Interviewer: We start with a nanobody against a STAS/SEC14 domain-containing protein from Hymenobacter, both numbered sequentially along the chain rather than by an antibody scheme.

The target is: MNLLLLQDTPIVSVYFDTKNNWLFSDWRGNLSLAQVQAGCLTIAQCFLERTYPRILNNNTDLTGMSPSAPPWLARDYLPHLGLAGIEYLAWVCAPSLLLKHLTGEAVRQLRAPTVATFDHLADAYAWLQNANVTHPGDMLPHRTPAQQAELNRRIAQLSDELQHYDQIAGRSLH

The starting nanobody is: QVQLVESGGGLVQAEGSLRLSCLVSGDTFNEWFIGWYRQAPGKQREFVARIDNRGYITYADSVRGRFTISKDNSKKTLYLQMGSLQPEDTAVYYCRLRSLLSYWGQGTQVTVSS

The predicted pose of the binder on its target:
């Protein structure tokens, strides 16, 4: 990979891989649900700016994550990635049997995007390189104004949900 | 062959300082990430700091403002300057070079007494 940093936070760094033309999200720490949600907003800022058909999501450096995060991702975040033009998501799992199980359950219910889980970054990388995107390089999807408006609305709705968590006594996102 | 050798660990009093070094042998010093991890007894290995292939630096929240990562490409050496050390910083510190594969050093012990 040849990585260009797009966004950086204490919990997730988001890169554009200029060699493979995909997003690479690299997570770390022991994350609350609110922190997962904030990290997802950080990633969403990248795909509001530009369409990315493929994402490599790396959780191997997580030391923990709220058991509430995989159900939230499956219900409230991952189903909307198709609207953003994401076709393939390679998910490299945290080294936790519980999180691997919960992630596998969440992914099974998705119709789009196509999600595959991996234990090792190298296997996820190879899988994404062989993914058949609809129009790589020719059709960086030009969202219609209606599609862009719907995507903006969904991201604003997620941001509003995070403001509810911030109302709780000055708790910061960690 | 890639080998990573840490040095500079030891015993230090609380509020003290240490500087760790990691010498990288082989052709792969400028991979995707080079950085430091630590493992306290009975705990999982945790991220401390790293430098990416473009020189951008990332810190764990627990060390931000106290630790400084740097590298010297001519010496193929990674550094960690640790300041305001606390007993919670007691761990084995590992150097890591990461691409599709990970290369780890054998670690250096840091012990912070109260």
């Amino acid at each position: 990979m040849n990585l260009l940093l797009l966004q950086d936070t204490p919990i997730v760094s988001v890169y554009f891989d200029t060699k493979n033309n995909w997003l690479f999200s690299d997570w770390r720490g022991n994350l609350s649900l609110a922190q997962v949600q904030a990290g997802c907003l950080t990633i969403a800022q990248c795909f509001l700016e530009r369409t990315y058909p493929r994402i490599l999501n790396n959780n191997t450096d997580l030391t923990g994550m709220s058991p509430s995060a995989p159900p939230w991702l499956a219900r409230d975040y991952l189903p909307h990635l198709g609207l953003a033009g994401i076709e393939y998501l390679a998910w490299v799992c945290a080294p936790s049997l519980l999180l691997k199980h919960l992630t596998g359950e969440a992914v099974r219910q998705l119709r789009a995007p196509t999600v595959a889980t991996f234990d090792h970054l190298a296997d996820a990388y190879a899988w994404l390189q062989n993914a058949n995107v609809t129009h790589p390089g020719d059709m960086l999807p030009h969202r219609t104004p209606a599609q862009q408006a719907e995507l903006n609305r969904r991201i604003a709705q997620l941001s509003d949900e995070l403001q509810h968590y911030d109302q709780i006594a000055g708790r910061s996102l960690h | 062959q890639v080998q990573l050798v840490e040095s500079g660990g030891g015993l230090v009093q609380a509020e003290g300082s240490l500087r760790l070094s990691c010498l990288v042998s082989g052709d792969t010093f400028n991979e995707w990430f080079i950085g430091w991890y630590r493992q306290a007894p009975g705990k999982q290995r945790e991220f401390v700091a790293r430098i990416d292939n473009r020189g951008y630096i990332t810190y764990a929240d627990s060390v931000r403002g106290r630790f400084t990562i740097s590298k010297d490409n001519s010496k193929k050496t990674l550094y960690l300057q640790m300041g305001s050390l606390q007993p919670e910083d007691t761990a084995v510190y590992y150097c890591r070079l990461r691409s599709l594969l990970s290369y780890w050093g054998q670690g250096t012990q840091v012990t912070v007494s109260s």

How does it sit?

Designer: Every structure and binding outcome here is computed rather than measured. The nanobody covers the target's N-terminus, several strands and part of a helix. Its Trp32, Phe33 and Tyr56 lie on a largely hydrophobic surface, while Leu100 meets the helix at target Ala122 and Tyr125. Binder Arg50, Arg96 and Arg98 face the target's acidic Asp26 and Asp61.

Interviewer: The first mutant is Glu31Asp, in CDR1, where the glutamate has no steady target contact. What happens?

Designer: Predicted binding is about the same. Aspartate keeps the charge and also makes no lasting contact, so Glu31 stays.

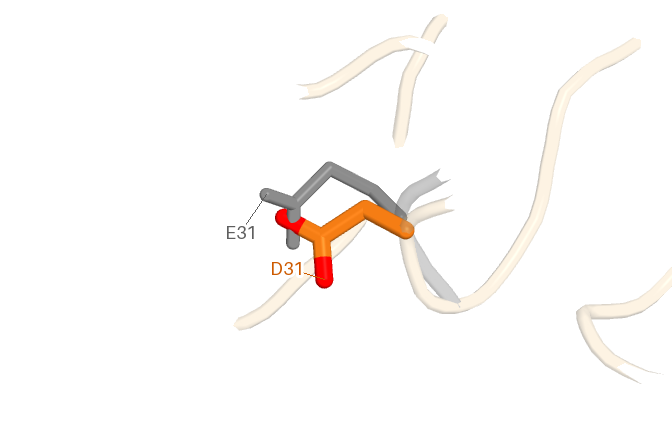
Glu31Asp, with no target residue near enough to draw; close-ups show old side chains gray, new ones orange and target residues blue. In every panel, a dashed line is a polar contact in that particular model; only those that persist from model to model count as bonds in the text.

Interviewer: What about Asp52Phe with Tyr56Ile, in CDR2? Asp52 grazes target Tyr15, and Tyr56 rests on target Leu5 and Asp8.

Designer: The pair is predicted to weaken binding greatly, and no reliable pose emerges. A ring may crowd position 52, but the substitutions can't be separated here. Neither is kept.

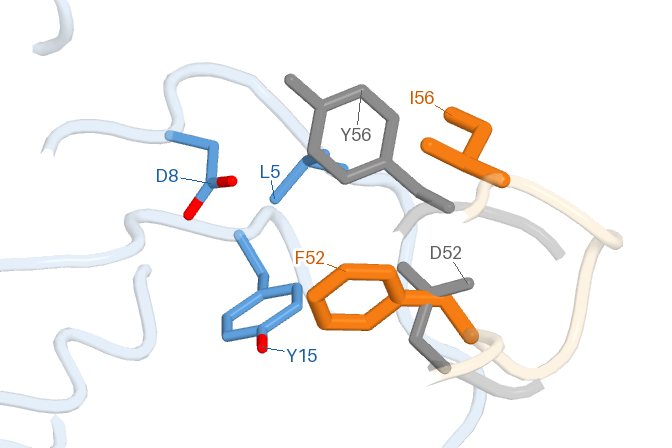
Asp52Phe and Tyr56Ile near target Leu5, Asp8 and Tyr15.

Interviewer: And Leu101Asp, at a CDR3 position with no steady hold on the target?

Designer: That is predicted to strengthen binding, and it becomes the best design so far. Asp101 makes no steady contact either, although binder Asp52 now settles against target Tyr15. Any benefit is probably indirect; the contacts don't really explain it.

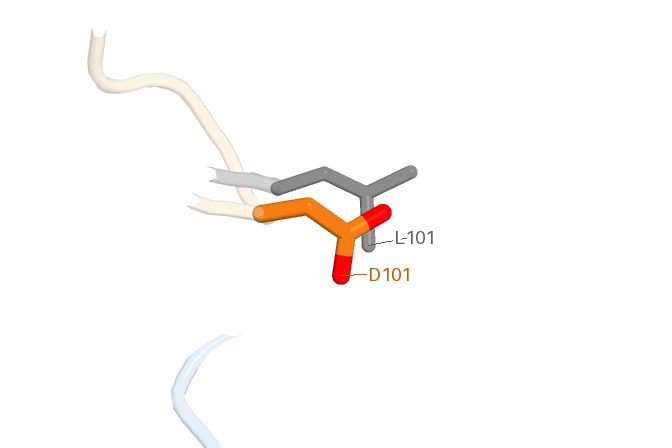
Leu101Asp, with no target residue close enough to show.

Interviewer: Phe33Trp enlarges a CDR1 ring that lies against target Leu3, Tyr15 and Phe24. How does it fare?

Designer: Binding is predicted to strengthen, so Trp33 is carried forward. The pose shifts, and Trp33 itself only brushes target Tyr15 and Asp61. Binder Trp32 leaves target Leu121 and Tyr125 for Leu3 and Tyr15, hydrogen-bonding to the latter, while binder Tyr37 loses its hydrogen bond to target Asp61. The gain may come from that rearrangement.

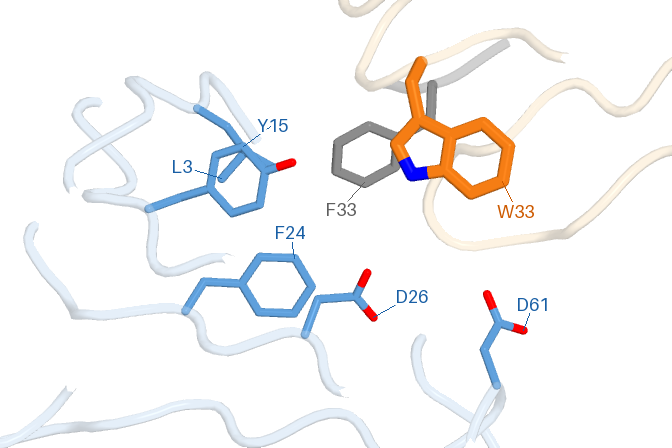
Phe33Trp among target Leu3, Tyr15, Phe24, Asp26 and Asp61.

Interviewer: In that pose, CDR3's Arg98 hydrogen-bonds to target Thr60. What does Arg98Gln do?

Designer: It is predicted to weaken binding and is set aside. Gln98 lies against target Leu121, and the pose moves again: Trp32 returns to the helix and Tyr37 regains its hydrogen bond. Those gains may not cover the loss of Trp32's contacts with target Leu3 and Tyr15.

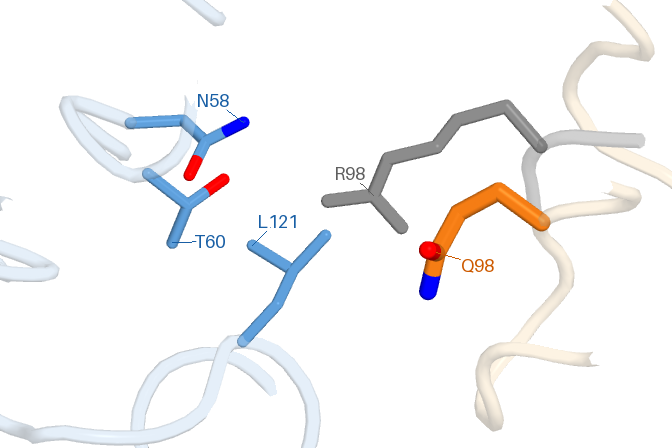
Arg98Gln beside target Asn58, Thr60 and Leu121.

Interviewer: Suppose Arg98Gln comes with Arg54Gly. In CDR2, Arg54 hydrogen-bonds to target Asn2 and the Leu3 backbone, and leans on Leu4.

Designer: Together they are predicted to strengthen binding, and both enter the best design so far. Gly54 just skims target Leu3, and Gln98 meets Leu121. In the shifted pose, Trp32 sits on the helix and Trp33 reaches target Leu3. Since Gln98 alone does worse, glycine appears to make the difference, at least alongside it, perhaps by letting CDR2 settle against the target's N-terminus.

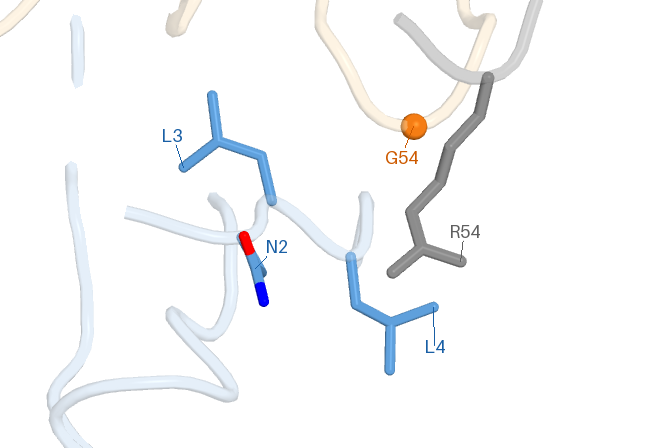
Arg54Gly next to target Asn2, Leu3 and Leu4.

Interviewer: Then Asp52His with Gly54Gln? Asp52 now touches and hydrogen-bonds to target Tyr15, while Gly54 only skims Leu3.

Designer: This mutant is predicted to weaken binding sharply. His52 keeps the Tyr15 bond and adds target Leu5, and Gln54 reaches target Leu4 and the Leu5 backbone. But binder Asn53, between them, loses its hydrogen bonds to the backbone of target Met1 and Leu3. Those may matter more than the new contacts, though either substitution could be responsible.

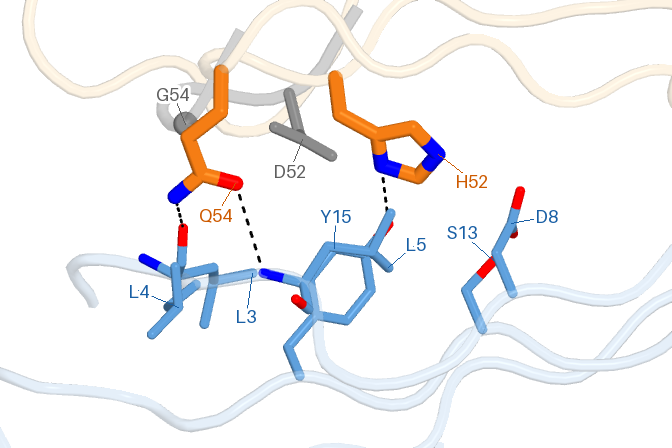
Asp52His and Gly54Gln near target Leu3, Leu4, Leu5 and Tyr15.

Interviewer: CDR3's Arg96 forms a salt bridge with target Asp61. How about Arg96His?

Designer: A large weakening is predicted, with no dependable pose. Histidine is shorter and mostly uncharged at neutral pH, so it probably cannot supply a positive charge near that aspartate. Arg96 stays.

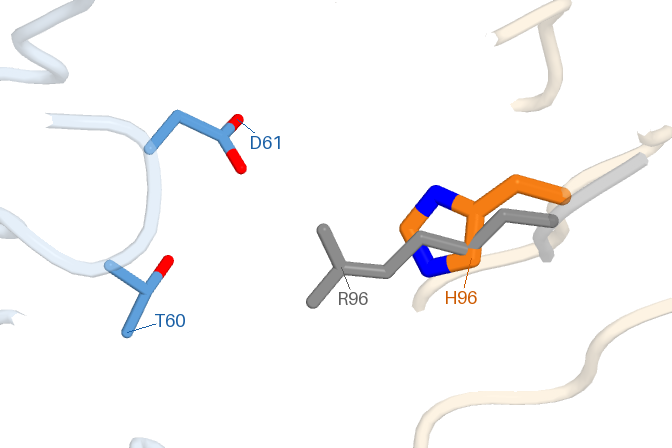
Arg96His near target Thr60 and Asp61.

Interviewer: Trp33 now rests on target Leu3 and Phe24. What if it reverts, as Trp33Phe?

Designer: Predicted binding hardly changes, and Trp33 is retained. Phenylalanine covers the same residues plus Tyr15. Elsewhere there are trades: binder Thr58 gains a hydrogen bond to target Asp8, for instance, while Arg50 loses one to target Tyr15. Tryptophan's earlier advantage seems to depend on the surrounding sequence.

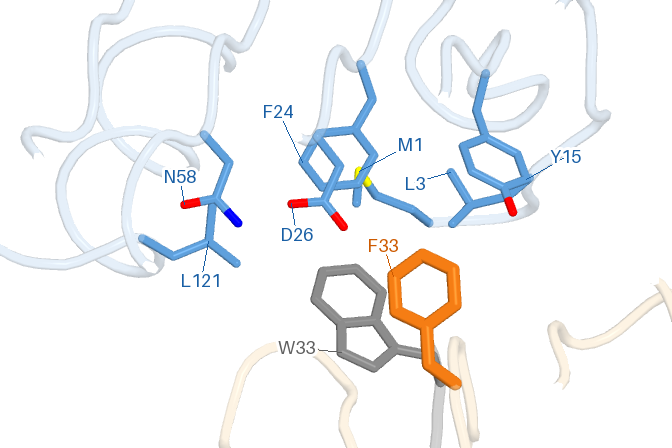
Trp33Phe with target Leu3, Tyr15, Phe24 and their neighbours.

Interviewer: What comes of Asn53Phe, at the CDR2 residue bonded to the backbone of target Met1 and Leu3?

Designer: It is predicted to weaken binding severely, and the complex has no trustworthy pose. A phenyl ring cannot replace the amide's hydrogen bonds, which likely secure the loop to the target's N-terminus.

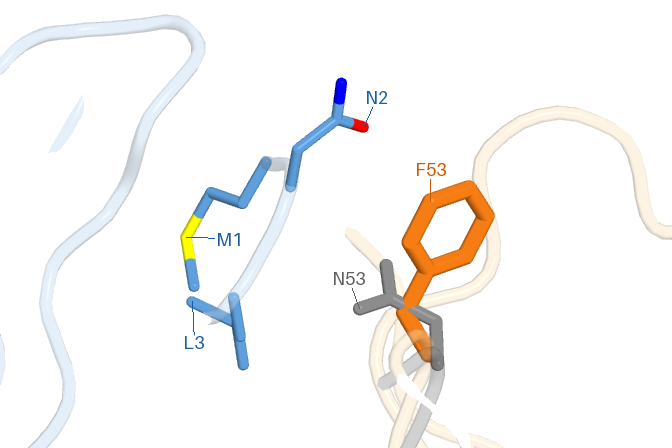
Asn53Phe beside target Met1, Asn2 and Leu3.

Interviewer: And Arg50Ile? This CDR2 arginine hydrogen-bonds to target Tyr15 and forms a salt bridge with Asp26, while sitting near the like-charged Arg28.

Designer: Binding is predicted to weaken greatly, again without a convincing pose. Isoleucine would remove any repulsion from target Arg28, but the salt bridge and hydrogen bond are presumably worth much more.

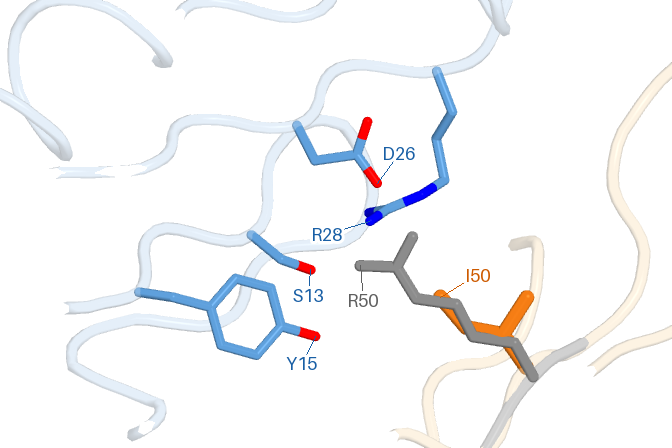
Arg50Ile laid onto the earlier design's pose, near target Ser13, Tyr15, Asp26 and Arg28.

Interviewer: Arg50Thr puts a polar residue there, paired with Trp32Phe. Trp32 spans target Met1, Leu121 and Tyr125. What is the result?

Designer: The prediction is far weaker binding and no settled pose. Threonine, like isoleucine, is short and uncharged, so losing Arg50 could suffice. That leaves the effect of Phe32 unknown.

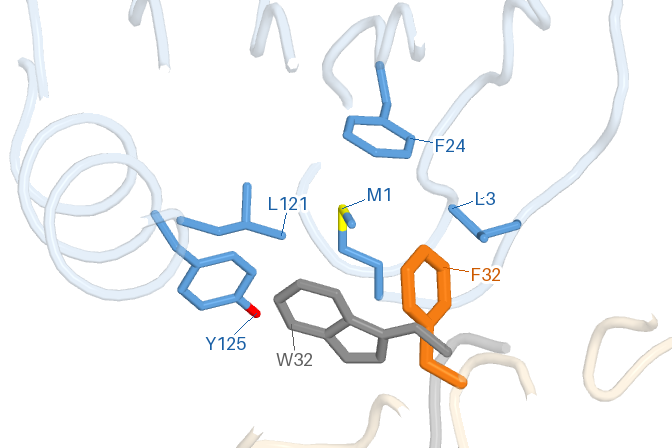
Trp32Phe laid onto the earlier design's pose, near target Met1, Leu3, Leu121 and Tyr125.

Interviewer: How do Asn53Arg and Tyr56Gln fare? Asn53 holds the target's N-terminal backbone, and Tyr56 lies on its Leu5.

Designer: They are predicted to weaken binding substantially. Gln56 still meets Leu5, but Arg53 only brushes target Met1, and binder Asp52 loses its hydrogen bond to target Tyr15. Arginine may be too long to bond as asparagine does, though its effect isn't isolated.

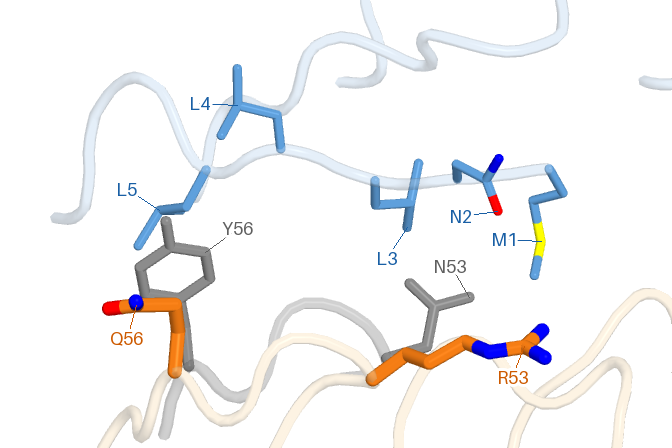
Asn53Arg and Tyr56Gln along the target's Met1 to Leu5.

Interviewer: What about Trp32Leu with Asn53Tyr, replacing both the ring that links target Met1 to the helix and that backbone-binding amide?

Designer: Here the predicted loss of binding is large. Leu32 touches target Met1 and Leu3 but misses the helix, and Tyr53 finds no steady partner. Binder Leu100 also slips off target Ala122, and Trp33 moves from target Leu3 to Asp26. Either substitution could contribute.

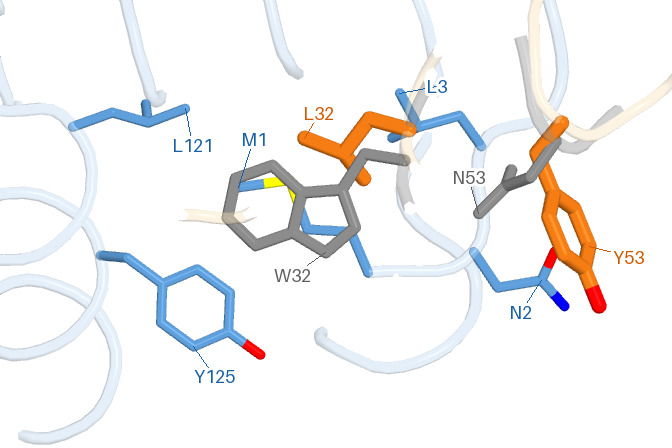
Trp32Leu and Asn53Tyr near target Met1, Leu3, Leu121 and Tyr125.

Interviewer: Back at the salt bridge with target Asp61, what does Arg96Lys do?

Designer: It leaves predicted binding roughly level, and Arg96 remains. Lysine only just reaches Asp61, yet fares much better than histidine. That suggests a flexible, positively charged side chain matters more than the exact bridge.

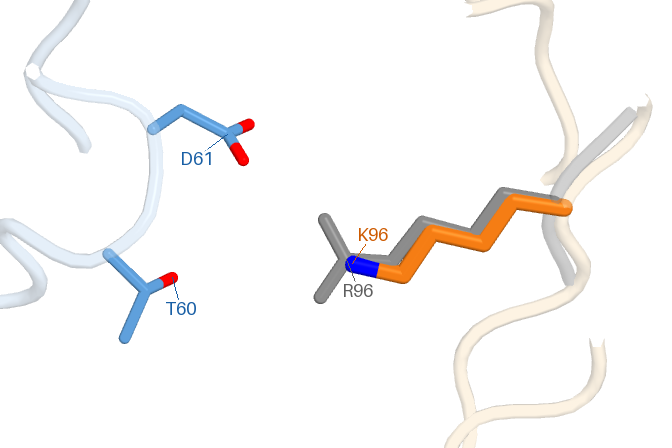
Arg96Lys near target Thr60 and Asp61.

Interviewer: And Arg96Tyr together with Thr58Asn? In CDR2, Thr58 lightly touches target Asp8, Ser13, Tyr15 and Arg28.

Designer: That combination is predicted to weaken binding heavily, with no reliable pose. Losing the charge at 96 would fit the histidine and lysine results, but Asn58 can't be judged separately.

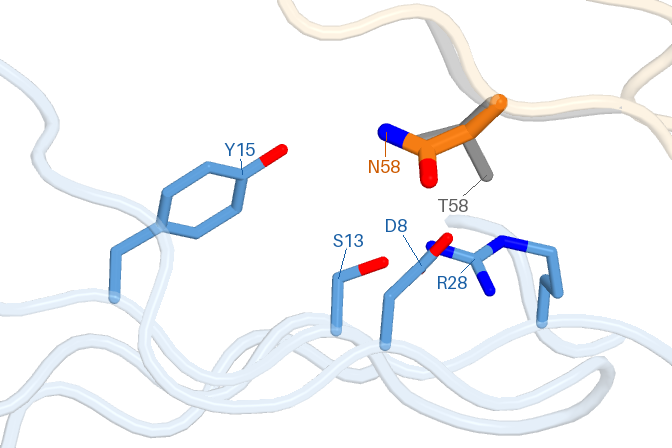
Thr58Asn laid onto the earlier design's pose, near target Asp8, Ser13, Tyr15 and Arg28.

Interviewer: What does Asp52Phe do alone, replacing the aspartate that hydrogen-bonds to target Tyr15?

Designer: Much weaker binding is predicted. The ring contacts target Leu3 and Tyr15 but cannot make that bond. Binder Arg50 loses its own Tyr15 bond, though it gains a salt bridge to target Asp61, and Trp33 loses Leu3. The histidine mutant keeps a bond from position 52 and still does badly, so small size or negative charge may matter too.

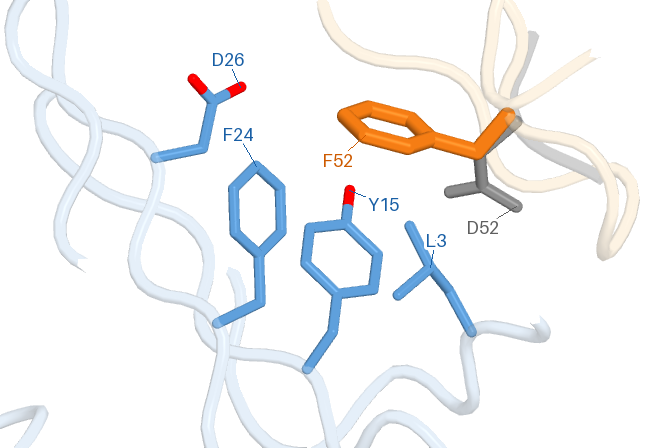
Asp52Phe among target Leu3, Tyr15, Phe24 and Asp26.

Interviewer: How about Tyr56Ser, shrinking the side chain that rests on target Leu5?

Designer: Predicted binding is essentially unchanged, and Tyr56 stays. Serine still touches Leu5, and binder Arg50 now also lies against target Tyr15. The ring seems dispensable, which casts suspicion on positions 52 and 53 in the earlier pairs involving Tyr56.

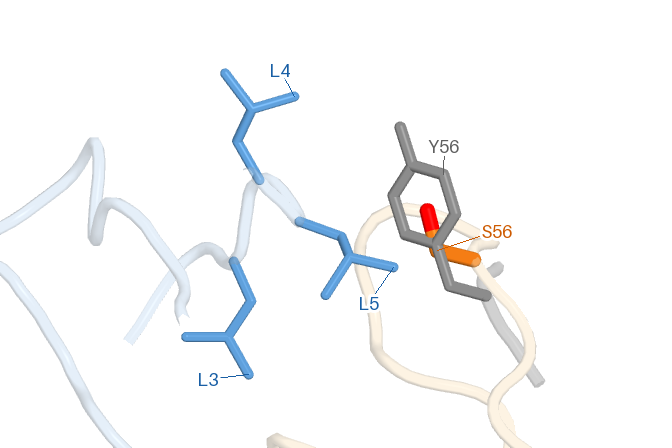
Tyr56Ser beside target Leu3, Leu4 and Leu5.

Interviewer: Which design is best overall?

Designer: The one carrying Phe33Trp, Arg54Gly, Arg98Gln and Leu101Asp. It is predicted to bind far more strongly than the start, with a confidently modelled interface.

Its sequence is: QVQLVESGGGLVQAEGSLRLSCLVSGDTFNEWWIGWYRQAPGKQREFVARIDNGGYITYADSVRGRFTISKDNSKKTLYLQMGSLQPEDTAVYYCRLQSLDSYWGQGTQVTVSS

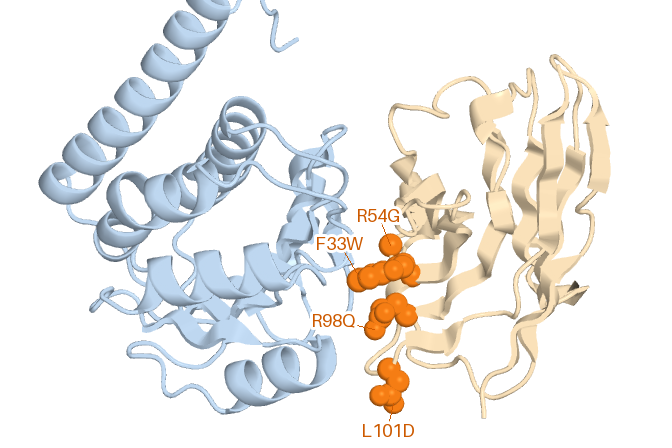
The whole final complex, with the target pale blue, the binder pale orange and side chains that differ from the start as orange spheres.

Interviewer: So what does this target want from a binder?

Designer: The predictions favor a polar core: binder Arg50 pairing with target Asp26 and Tyr15, a small aspartate at 52 bonded to Tyr15, and Asn53 holding the N-terminal backbone. Position 96 needs a positive side chain, arginine or lysine, facing target Asp61.

Around that core, they favor tryptophan or phenylalanine at 33, over target Leu3 and Phe24. Trp32 and Leu100 cover the helix, although neither is tested alone. Glycine at 54 with glutamine at 98 is favored as a pair, and aspartate at 101 appears to help indirectly. Position 31 accepts aspartate, and 56 accepts serine.

They argue against rings at 52, bulky replacements at 53, and losing the positive charge at 50 or 96. New contacts are unlikely to pay if they disturb the hydrogen bonds to the target's N-terminus and Tyr15.